# Side-chain substitutions in a minibinder against a riboflavin biosynthesis protein

The binder covers a mixed surface on its target, a riboflavin biosynthesis protein from Bacillota. Helices and loops present several phenylalanines, an exposed stretch of backbone offers hydrogen bonds, and histidines and aspartates supply polar groups. The binder is a 64-residue miniprotein of helices and strands. All structures and binding effects described here are computed predictions rather than measurements.

Target sequence: MKILDFEKRYDIPVALALGFFDCIHKGHQKLCERVIEYSKSNGIESALLTFTNDPNVLFGNEKQIYCFSDRVKVLEKCGLNVVIGASFDDKFASLSPLDFLDVLTSNFNVKSIFVGADYTFGKFAAGNVDLLREYCDSKRISLCVVPFETSDGVKISTSKLKSYVKNGQVDKLNEYLALPYFMSGEVLHARHKGTGMGFPTTNIAPDESRLQLENGIYATFCEVDGKIFKSMTNVGTKPTFSDNSISVETYIIDFSGDLYGKNIVVYFIEKMRDIVKFASQAELKAQLDNDEVNAKKILDDFERNHADSLLFRGDK

Starting binder sequence: MKKKKKKRLSPKNAKKAKKFKDEKEIKDFIRKILNLPDDVEFTAFMMGSEEDGDPFKAFVIIRE

This is the structural model for those sequences.
């Protein structure tokens, strides 16, 4: 995977997807599949343009399902060659549609452009598919307009997907994602009460720009150094100077070792229960023993049903 | 450096703004819903596809 800068010039020929890619849902995956297929057939690189600094976060106010680095990880697993990162600022926001396209074609060797239907872009929405087609024809750039898929006849809605995150419904959310909903980060050196009961945890802090996952205990997979382990994860909140932050504490089943300072990825498969307070350490341990049994069952079922998924395959 | 305020229109208002065909109408609509004085400059970057399932987005930068 190559990450290129929108403001710098490059000579590599690309097939380029345009759009707003908050999360890479099934509709976005269809666009990516078309770009990748075209790039392979024509011996060029597949590329996608996305924002490095997420304008939804910059502008107030609404957190995203995935940040830039999460989107790069998904796109790499999907087999994309290139991500073009654009910083959203006043200069970018002031580009007319033609100025945007001229910057794009001046800085990148664009052979083909892929967009969703009714795509609109640029200052005051002056850019549309008709303008893009005329531009592409004049520059001998191939234009492909890709209709997005529905799921079971229901239109995919990012707002609906965000509600699944807020309600802890990762099992439903995962029906629309290329990888199971995930959080990644560097392991923080934290030891919690679970260590003394045989449930040592690893702790990560997810990106603050991300929409908060509902608190709870989840059946998860944990990726460490490219290996996938069964795990269970406690999502909770901790007081901070700005807001309550999410804490993500993962017990990796049948794993021992110090992961401090390593990067891990936690894939959320199903919420098992709400967080509750226990009167004794014995009650907590009994619950954690039951959680492990339940998590193993959920995760065994998932592995059987998704053996060919991107999660269990190497990079393409 | 210019003093700036950043606002994203609600999905409903961004969709309404898109329905206008000319820039002046879009500007007049945005000025109205944000209650901006006539002498305040602004720009709006707008993007999206309704069929993609992502809400159409309008990112407004106000130059005071």
């Amino acid at each position: 995977m190559k990450i290129l800068d929108f403001e710098k010039r490059y000579d590599i020929p690309v097939a380029l997807a345009l759009g707003f890619f908050d999360c890479i849902h099934k509709g976005h995956q269809k666009l990516c599949e078309r770009v990748i297929e075209y790039s392979k057939s024509n011996g060029i690189e597949s590329a996608l343009l996305t924002f490095t600094n997420d304008p939804n976060v910059l502008f107030g106010n609404e957190k995203q399902i995935y940040c830039f680095s999460d989107r790069v990880k998904v796109l790499e697993k999907c087999g994309l060659n290139v991500v073009i990162g654009a910083s959203f600022d006043d200069k970018f926001a002031s580009l007319s549609p033609l100025d945007f396209l001229d910057v794009l074609t001046s800085n990148f060797n664009v052979k083909s452009i892929f967009v969703g239907a009714d795509y609109t872009f640029g200052k005051f929405a002056a850019g549309n598919v008709d303008l893009l087609r005329e531009y592409c024809d004049s520059k001998r750039i191939s234009l492909c307009v890709v209709p997005f898929e529905t799921s079971d006849g229901v239109k995919i809605s990012t707002s609906k997907l965000k509600s699944y995150v807020k309600n802890g419904q990762v099992d439903k959310l995962n029906e629309y994602l290329a990888l199971p909903y995930f959080m990644s980060g560097e392991v923080l050196h934290a030891r919690h009460k679970g260590t003394g009961m045989g449930f040592p945890t690893t702790n990560i802090a997810p990106d603050e720009s991300r929409l908060q996952l509902e608190n709870g205990i989840y059946a998860t997979f944990c990726e460490v150094d490219g290996k996938i382990f069964k795990s269970m994860t406690n999502v909770g909140t901790k007081p901070t100077f700005s807001d309550n932050s999410i804490s993500v504490e993962t017990y990796i089943i049948d794993f021992s070792g110090d992961l401090y300072g390593k990067n891990i990825v936690v894939y959320f498969i199903e919420k098992m229960r709400d967080i509750v307070k226990f009167a004794s350490q014995a009650e907590l341990k009994a619950q954690l023993d039951n959680d492990e049994v339940n998590a193993k069952k959920i995760l065994d079922d998932f592995e059987r049903n998704h053996a060919d998924s991107l999660l269990f395959r190497g990079d393409k | 450096m210019k003093k700036k305020k950043k606002k994203r229109l609600s999905p409903k208002n961004a969709k309404k703004a898109k329905k206008f065909k000319d820039e002046k109408e879009i500007k007049d609509f945005i000025r109205k819903i944000l209650n901006l004085p006539d002498d305040v400059e602004f720009t709006a970057f707008m993007m999206g596809s309704e069929e993609d399932g992502d809400p159409f987005k309008a990112f407004v930068i106000i130059r005071e």

Each step alters the binder and is compared with the running best, initially the starting design.

## Step 1: Arg8Thr and Phe56Trp

Arg8Thr with Phe56Trp is inferior by the score. In the starting binder, Arg8 on the first strand hydrogen-bonds to target Asn56, and loop residue Phe56 rests against target Thr120. The variant cannot be placed reliably, so neither substitution can be singled out.

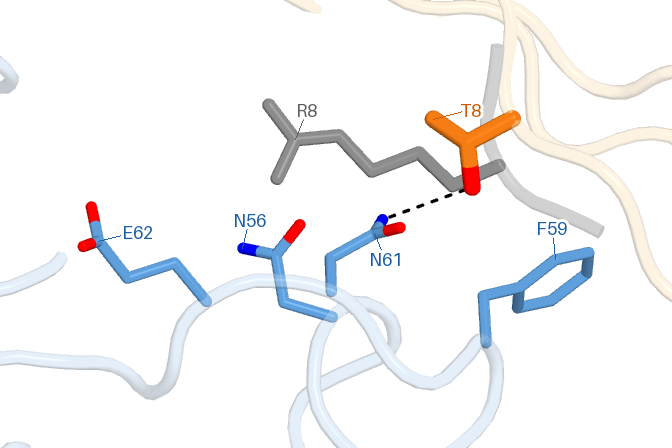
Arg8Thr is shown with the old side chain gray, the new one orange, and target Asn56, Phe59, Asn61 and Glu62 blue. Dashes in these pictures mark polar contacts in a single prediction; the discussion ignores those that don't recur across predictions.

## Step 2: Phe45Trp

With Phe45Trp, the modelled interface deteriorates. Phe45, on the binder's second strand, lies against target Phe88, Phe92, Ala93 and Gly122. The variant has no dependable pose, leaving no new contacts to explain the result.

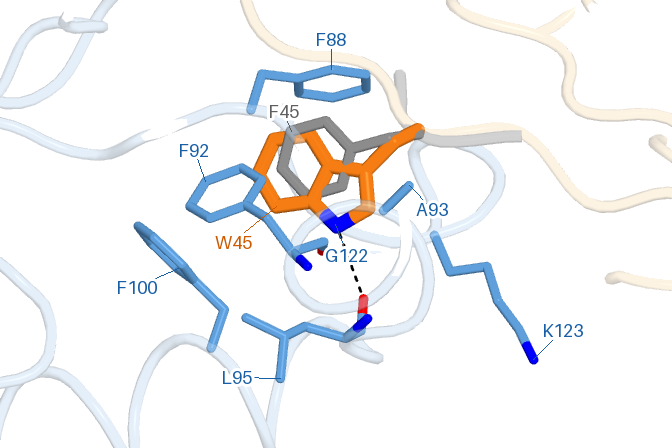
Phe45Trp is shown among target Phe88, Phe92, Leu95 and Phe100.

## Step 3: Asp52Ile

Asp52Ile is far superior by the score and becomes the running best. In the binder loop joining the second and third strands, Asp52 bonds through its backbone to target His25. Isoleucine instead grazes target Phe21, His25, Gly27, His28, Leu31 and Gly116. Binder Gly53 switches its backbone bond from target Thr158 to His25, and binder Ser49 gains contact with target Tyr119. This partly nonpolar site may accept a hydrocarbon more readily than a carboxylate, which is costly to strip of water.

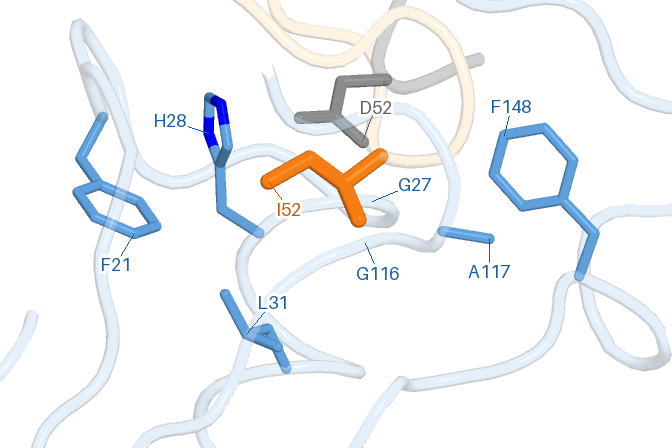
Asp52Ile is shown beside target Phe21, His28, Leu31 and Gly116.

## Step 4: Glu50Ala

The modelled interface deteriorates sharply with Glu50Ala. This loop position keeps its backbone bond to target Asp118 and sheds a like charge near it, which would ordinarily seem helpful. Binder Asp54 loses its hydrogen bond to target His28, suggesting an indirect disturbance, although the contacts hardly explain so large a decline.

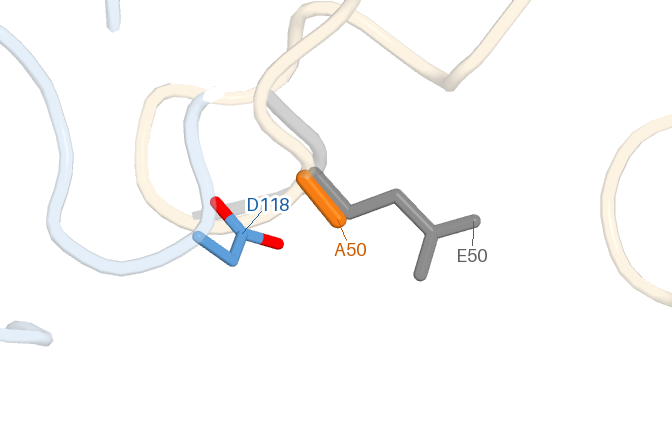
Glu50Ala is shown beside target Asp118.

## Step 5: Ile52Met and Gly53Leu

Together, Ile52Met and Gly53Leu are far inferior by the score. No reliable pose shows what becomes of Ile52's light contacts or Gly53's backbone bond to target His25. Glycine permits turns that leucine resists, which could matter in this binder loop, but methionine may also contribute.

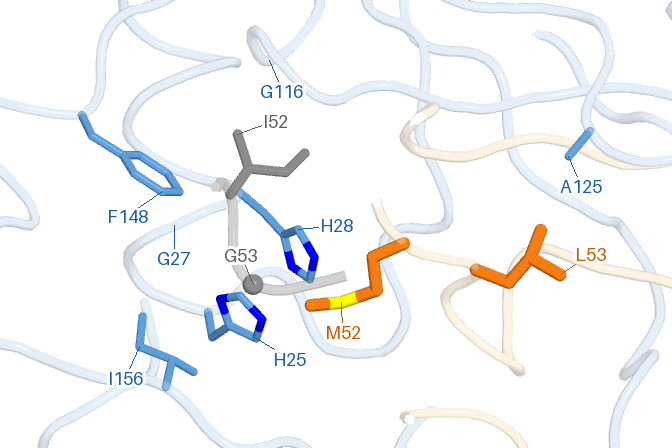
Ile52Met and Gly53Leu are overlaid on the earlier pose, near target His25, His28 and Phe148.

## Step 6: Arg8Tyr and Ile52Asp

Arg8Tyr with Ile52Asp makes the modelled interface deteriorate greatly. Tyrosine leans on target Phe59, replacing arginine's contacts with target Asn56 and Asn61. The restored aspartate hydrogen-bonds to target His25 and His28, but binder Ser49 and Gly53 lose the contacts gained in step 3. This fits a nonpolar preference at binder position 52, though tyrosine's share is unknown.

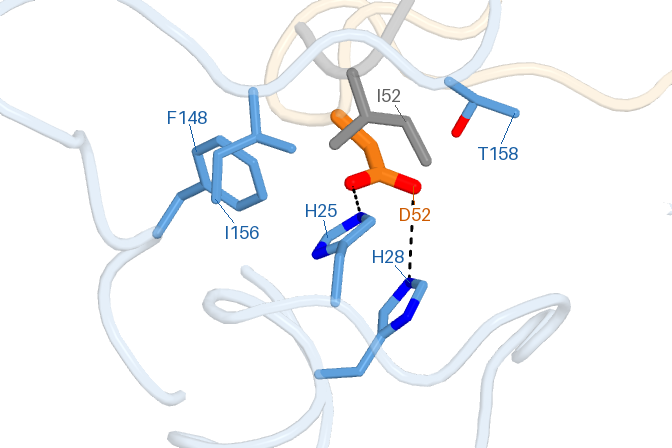
Ile52Asp is shown near target His25, His28 and Phe148, with the old binder overlaid on the new pose.

## Step 7: Met47Gln and Glu50Ala

The pair Met47Gln and Glu50Ala is inferior by the score. On the binder's second strand, Met47 nestles against target Phe20 and Phe51; glutamine instead bonds to the backbone of target Gly19 and touches Tyr119. Binder Ala50 retains the backbone bond to target Asp118. Losing nonpolar packing may be costly, but Glu50Ala is already unfavorable alone, so glutamine cannot be assigned the blame.

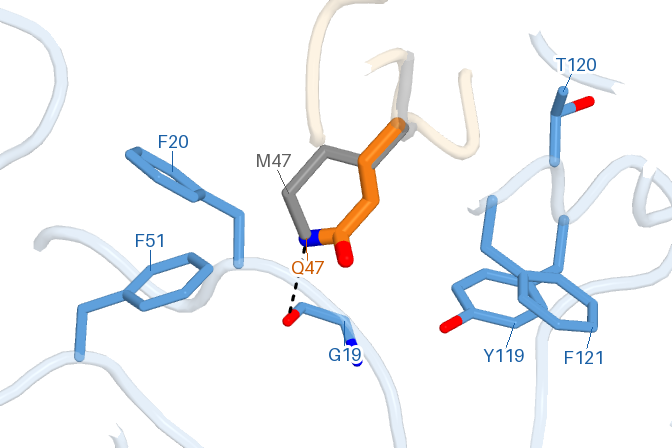
Met47Gln is shown among target Gly19, Phe20, Phe51 and Tyr119.

## Step 8: Phe56Leu

Phe56Leu is about level by the score and is not kept. The binder's phenylalanine lies against target Asp118 and Thr120, whereas leucine only brushes target Phe59 and Thr120. The pose shifts: binder Lys4 loses its salt bridge to target Asp90, while binder Thr43 gains a backbone partner in target Ala93. Such exchanges may offset one another.

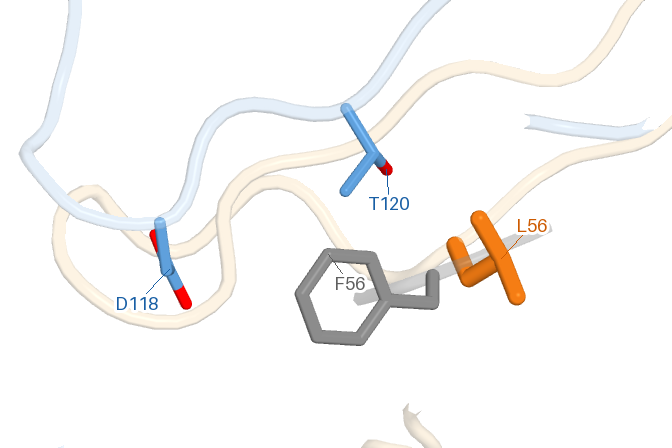
Phe56Leu is shown beside target Asp118 and Thr120.

## Step 9: Lys18Arg and Phe45Trp

With Lys18Arg and Phe45Trp, the modelled interface improves, and both are carried forward. On the binder's first helix, lysine simply touches target Thr120; arginine adds hydrogen bonds to it and to the backbone of target Asp118. Tryptophan keeps phenylalanine's contacts and extends to target Leu95 and Phe100, plausibly filling more of this hydrophobic pocket. Since Phe45Trp alone is unfavorable in step 2, either its effect depends on Ile52 or Arg18, or arginine outweighs its cost.

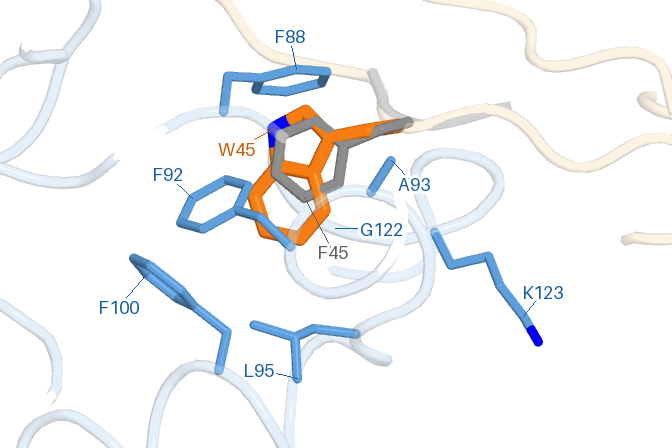
Phe45Trp is shown with target Phe88, Phe92, Ala93, Leu95 and Phe100.

## Step 10: Glu51Ser and Ile52Leu

Glu51Ser with Ile52Leu leaves the score essentially unchanged, and neither is retained. Serine replaces a like-charge approach to target Asp118 with a hydrogen bond. Leucine settles against target Leu31, Gly116 and Val146, where isoleucine makes only glancing contacts in the area. These apparently favorable changes yield no net gain, for reasons the contacts do not reveal.

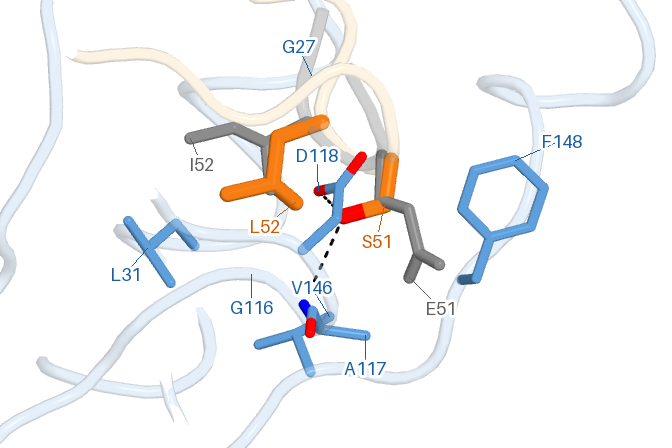
Glu51Ser and Ile52Leu are shown near target Leu31, Asp118, Val146 and Phe148.

## Step 11: Pro55Ser

By the score, Pro55Ser is comparable to the running best, which stands. The binder's loop proline touches target Thr158, while serine finds no lasting partner. Either that contact matters little, or a new salt bridge between binder Arg8 and target Glu62 compensates.

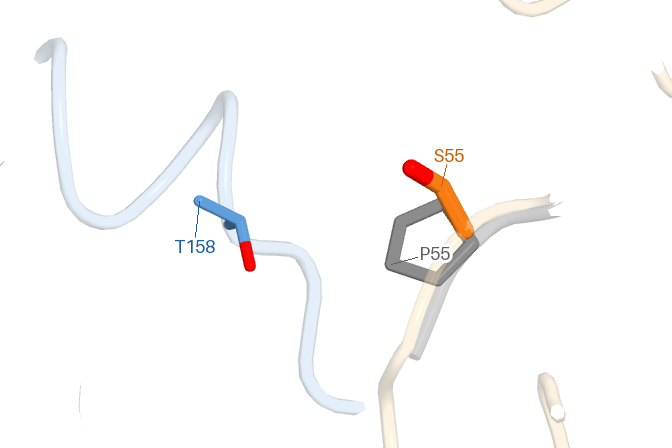
Pro55Ser is shown beside target Thr158.

## Step 12: Glu51Lys and Phe59Leu

The modelled interface deteriorates under Glu51Lys and Phe59Leu. Lysine keeps the backbone bond to target Asp118 but forms no salt bridge with it. On the third strand, binder Phe59 contacts target Phe20, Pro55, Phe59 and Phe88, of which leucine reaches only Phe88. Reduced aromatic packing is a plausible cause, though it is not tested separately.

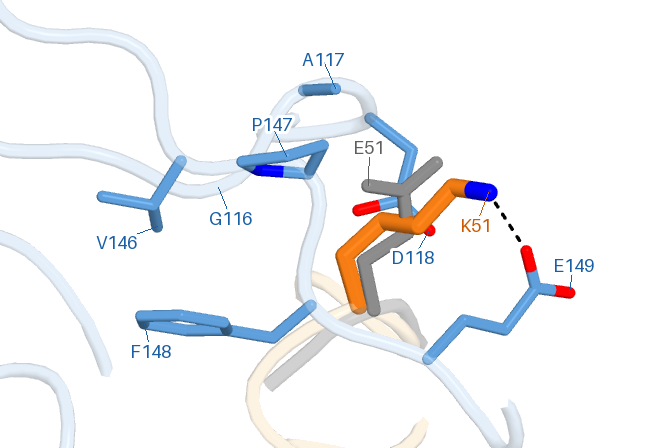
Glu51Lys is shown near target Ala117, Asp118, Phe148 and Glu149.

## Step 13: Asp54Ser

Asp54Ser is roughly equivalent by the score and is not adopted. Like aspartate, serine at this loop position hydrogen-bonds to target His28 and the backbone of target Phe20. A small polar group therefore seems sufficient, even without a charge.

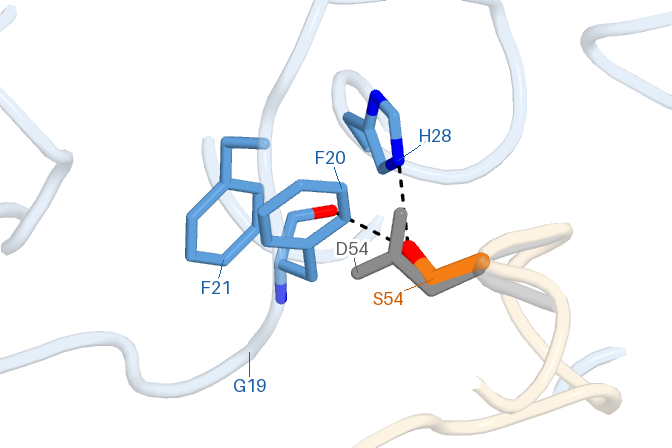
Asp54Ser is shown among target Gly19, Phe20, Phe21 and His28.

## Step 14: Met47Lys and Glu51Arg

Combining Met47Lys with Glu51Arg gives a design far inferior by the score. In the running best, Met47 meets target Phe20 and Phe51, and Glu51 lies along target Ala117 and Asp118; the variant has no trustworthy placement. Burying lysine's charge among phenylalanines could be responsible, as could the bulk of arginine.

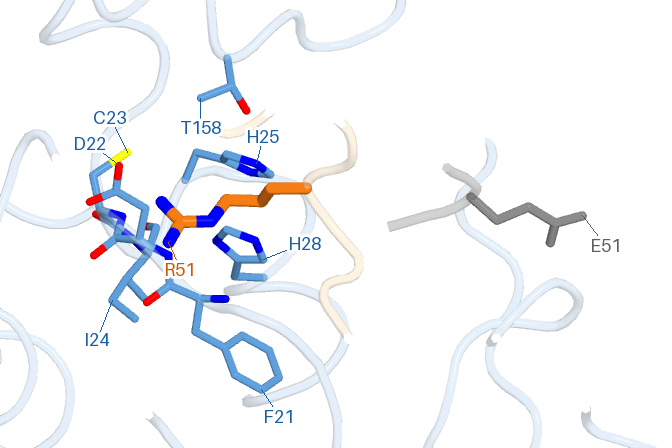
Glu51Arg is overlaid on the earlier pose, near target Phe21, Asp22, His25 and His28.

## Step 15: Gly48Asp and Asp54Gln

With Gly48Asp and Asp54Gln, the modelled interface deteriorates severely. Binder Gly48 pairs its backbone with target Thr120, and binder Asp54 bonds to target Phe20 and His28. Both replacements are larger and might distort the loop, but the variant's pose is too uncertain to tell.

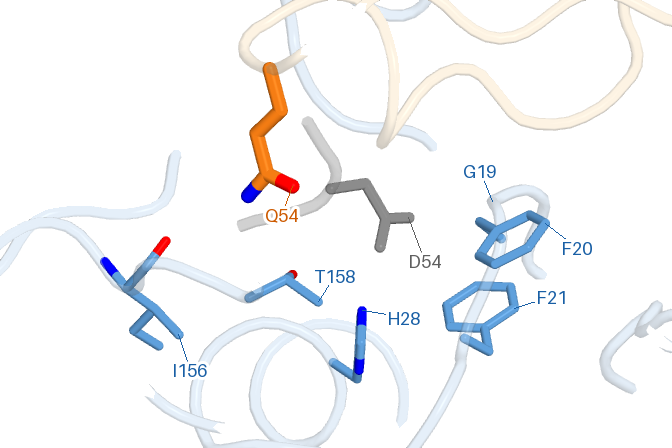
Asp54Gln is overlaid on the earlier pose, near target Phe20, Phe21 and His28.

## Step 16: Arg8Met and Glu51Ala

Arg8Met with Glu51Ala is superior by the score, and both enter the running best. Methionine gives up arginine's hydrogen bonds and rests on target Asn56 and Asn61. Alanine preserves the backbone bond to target Asp118, removes a like charge beside it, and meets target Gly116 and Phe148. Binder Ile52 now sits firmly against target Phe21 and Leu31, and binder Lys57 bonds to target Asn56. Closer seating of the loop may explain the gain, although neither substitution is isolated.

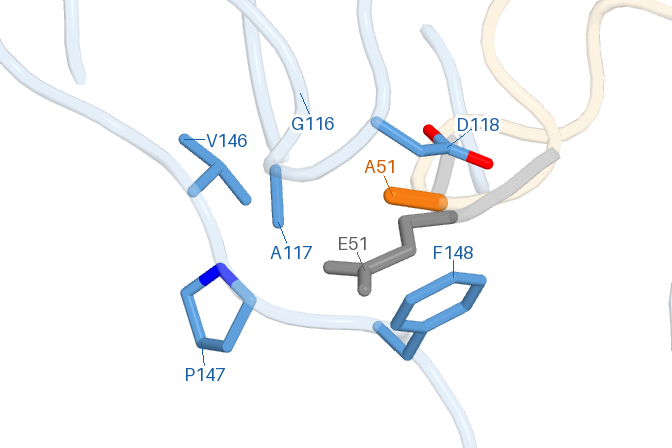
Glu51Ala is shown among target Gly116, Ala117, Asp118 and Phe148.

## Step 17: Gly48Asp

Gly48Asp alone is far inferior by the score. The backbone pairing with target Thr120 survives, and aspartate adds a bond to the backbone of target Phe20, while binder Asp54 loses one to target Phe21. Confining a carboxylate here probably costs more than the new bond repays, consistent with step 15.

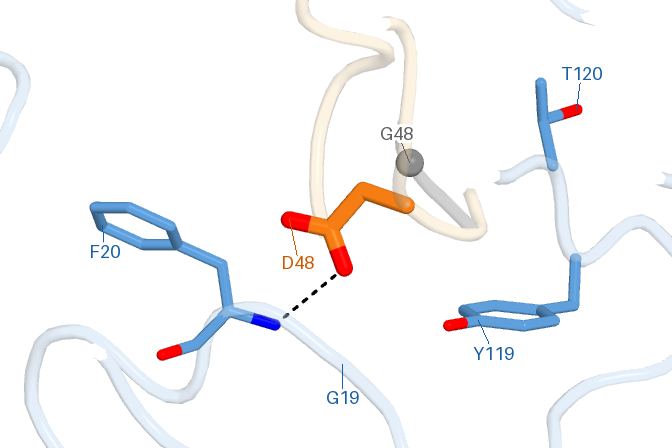
Gly48Asp is shown among target Gly19, Phe20, Tyr119 and Thr120.

## The resulting design and the target's preferences

The overall best design carries Arg8Met, Lys18Arg, Phe45Trp, Glu51Ala and Asp52Ile. It is far superior to the start by the score, and its interface is predicted with confidence.

Final binder sequence: MKKKKKKMLSPKNAKKARKFKDEKEIKDFIRKILNLPDDVEFTAWMMGSEAIGDPFKAFVIIRE

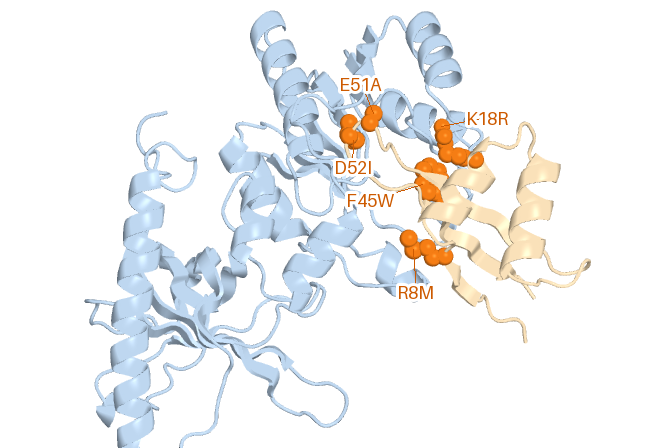
The whole final complex is shown with the target pale blue, the binder pale orange, and side chains that differ from the start as orange spheres.

The predictions favor a binder whose backbone at positions 44, 46 and 48 pairs with target Phe124, Gly122 and Thr120, while its second helix covers target Phe124. Nonpolar side chains carry the surrounding interface: an aromatic ring at binder position 45, methionine at 47 and phenylalanine at 59. Tryptophan at 45 is supported only alongside Ile52 and the hydrogen-bonding Arg18.

In the binder loop, the predictions favor glycine at 48 and 53, glutamate over alanine at 50, alanine at 51 when paired with Met8, and a small hydrogen-bonding residue at 54. The clearest single gain comes from a branched hydrophobic side chain at 52, whereas positions 55 and 56 tolerate serine and leucine, respectively. Aspartate at 48 or 52 is best avoided. On the weaker evidence of paired substitutions, so are positive charges at 47 and 51 and added bulk at 53 and 54.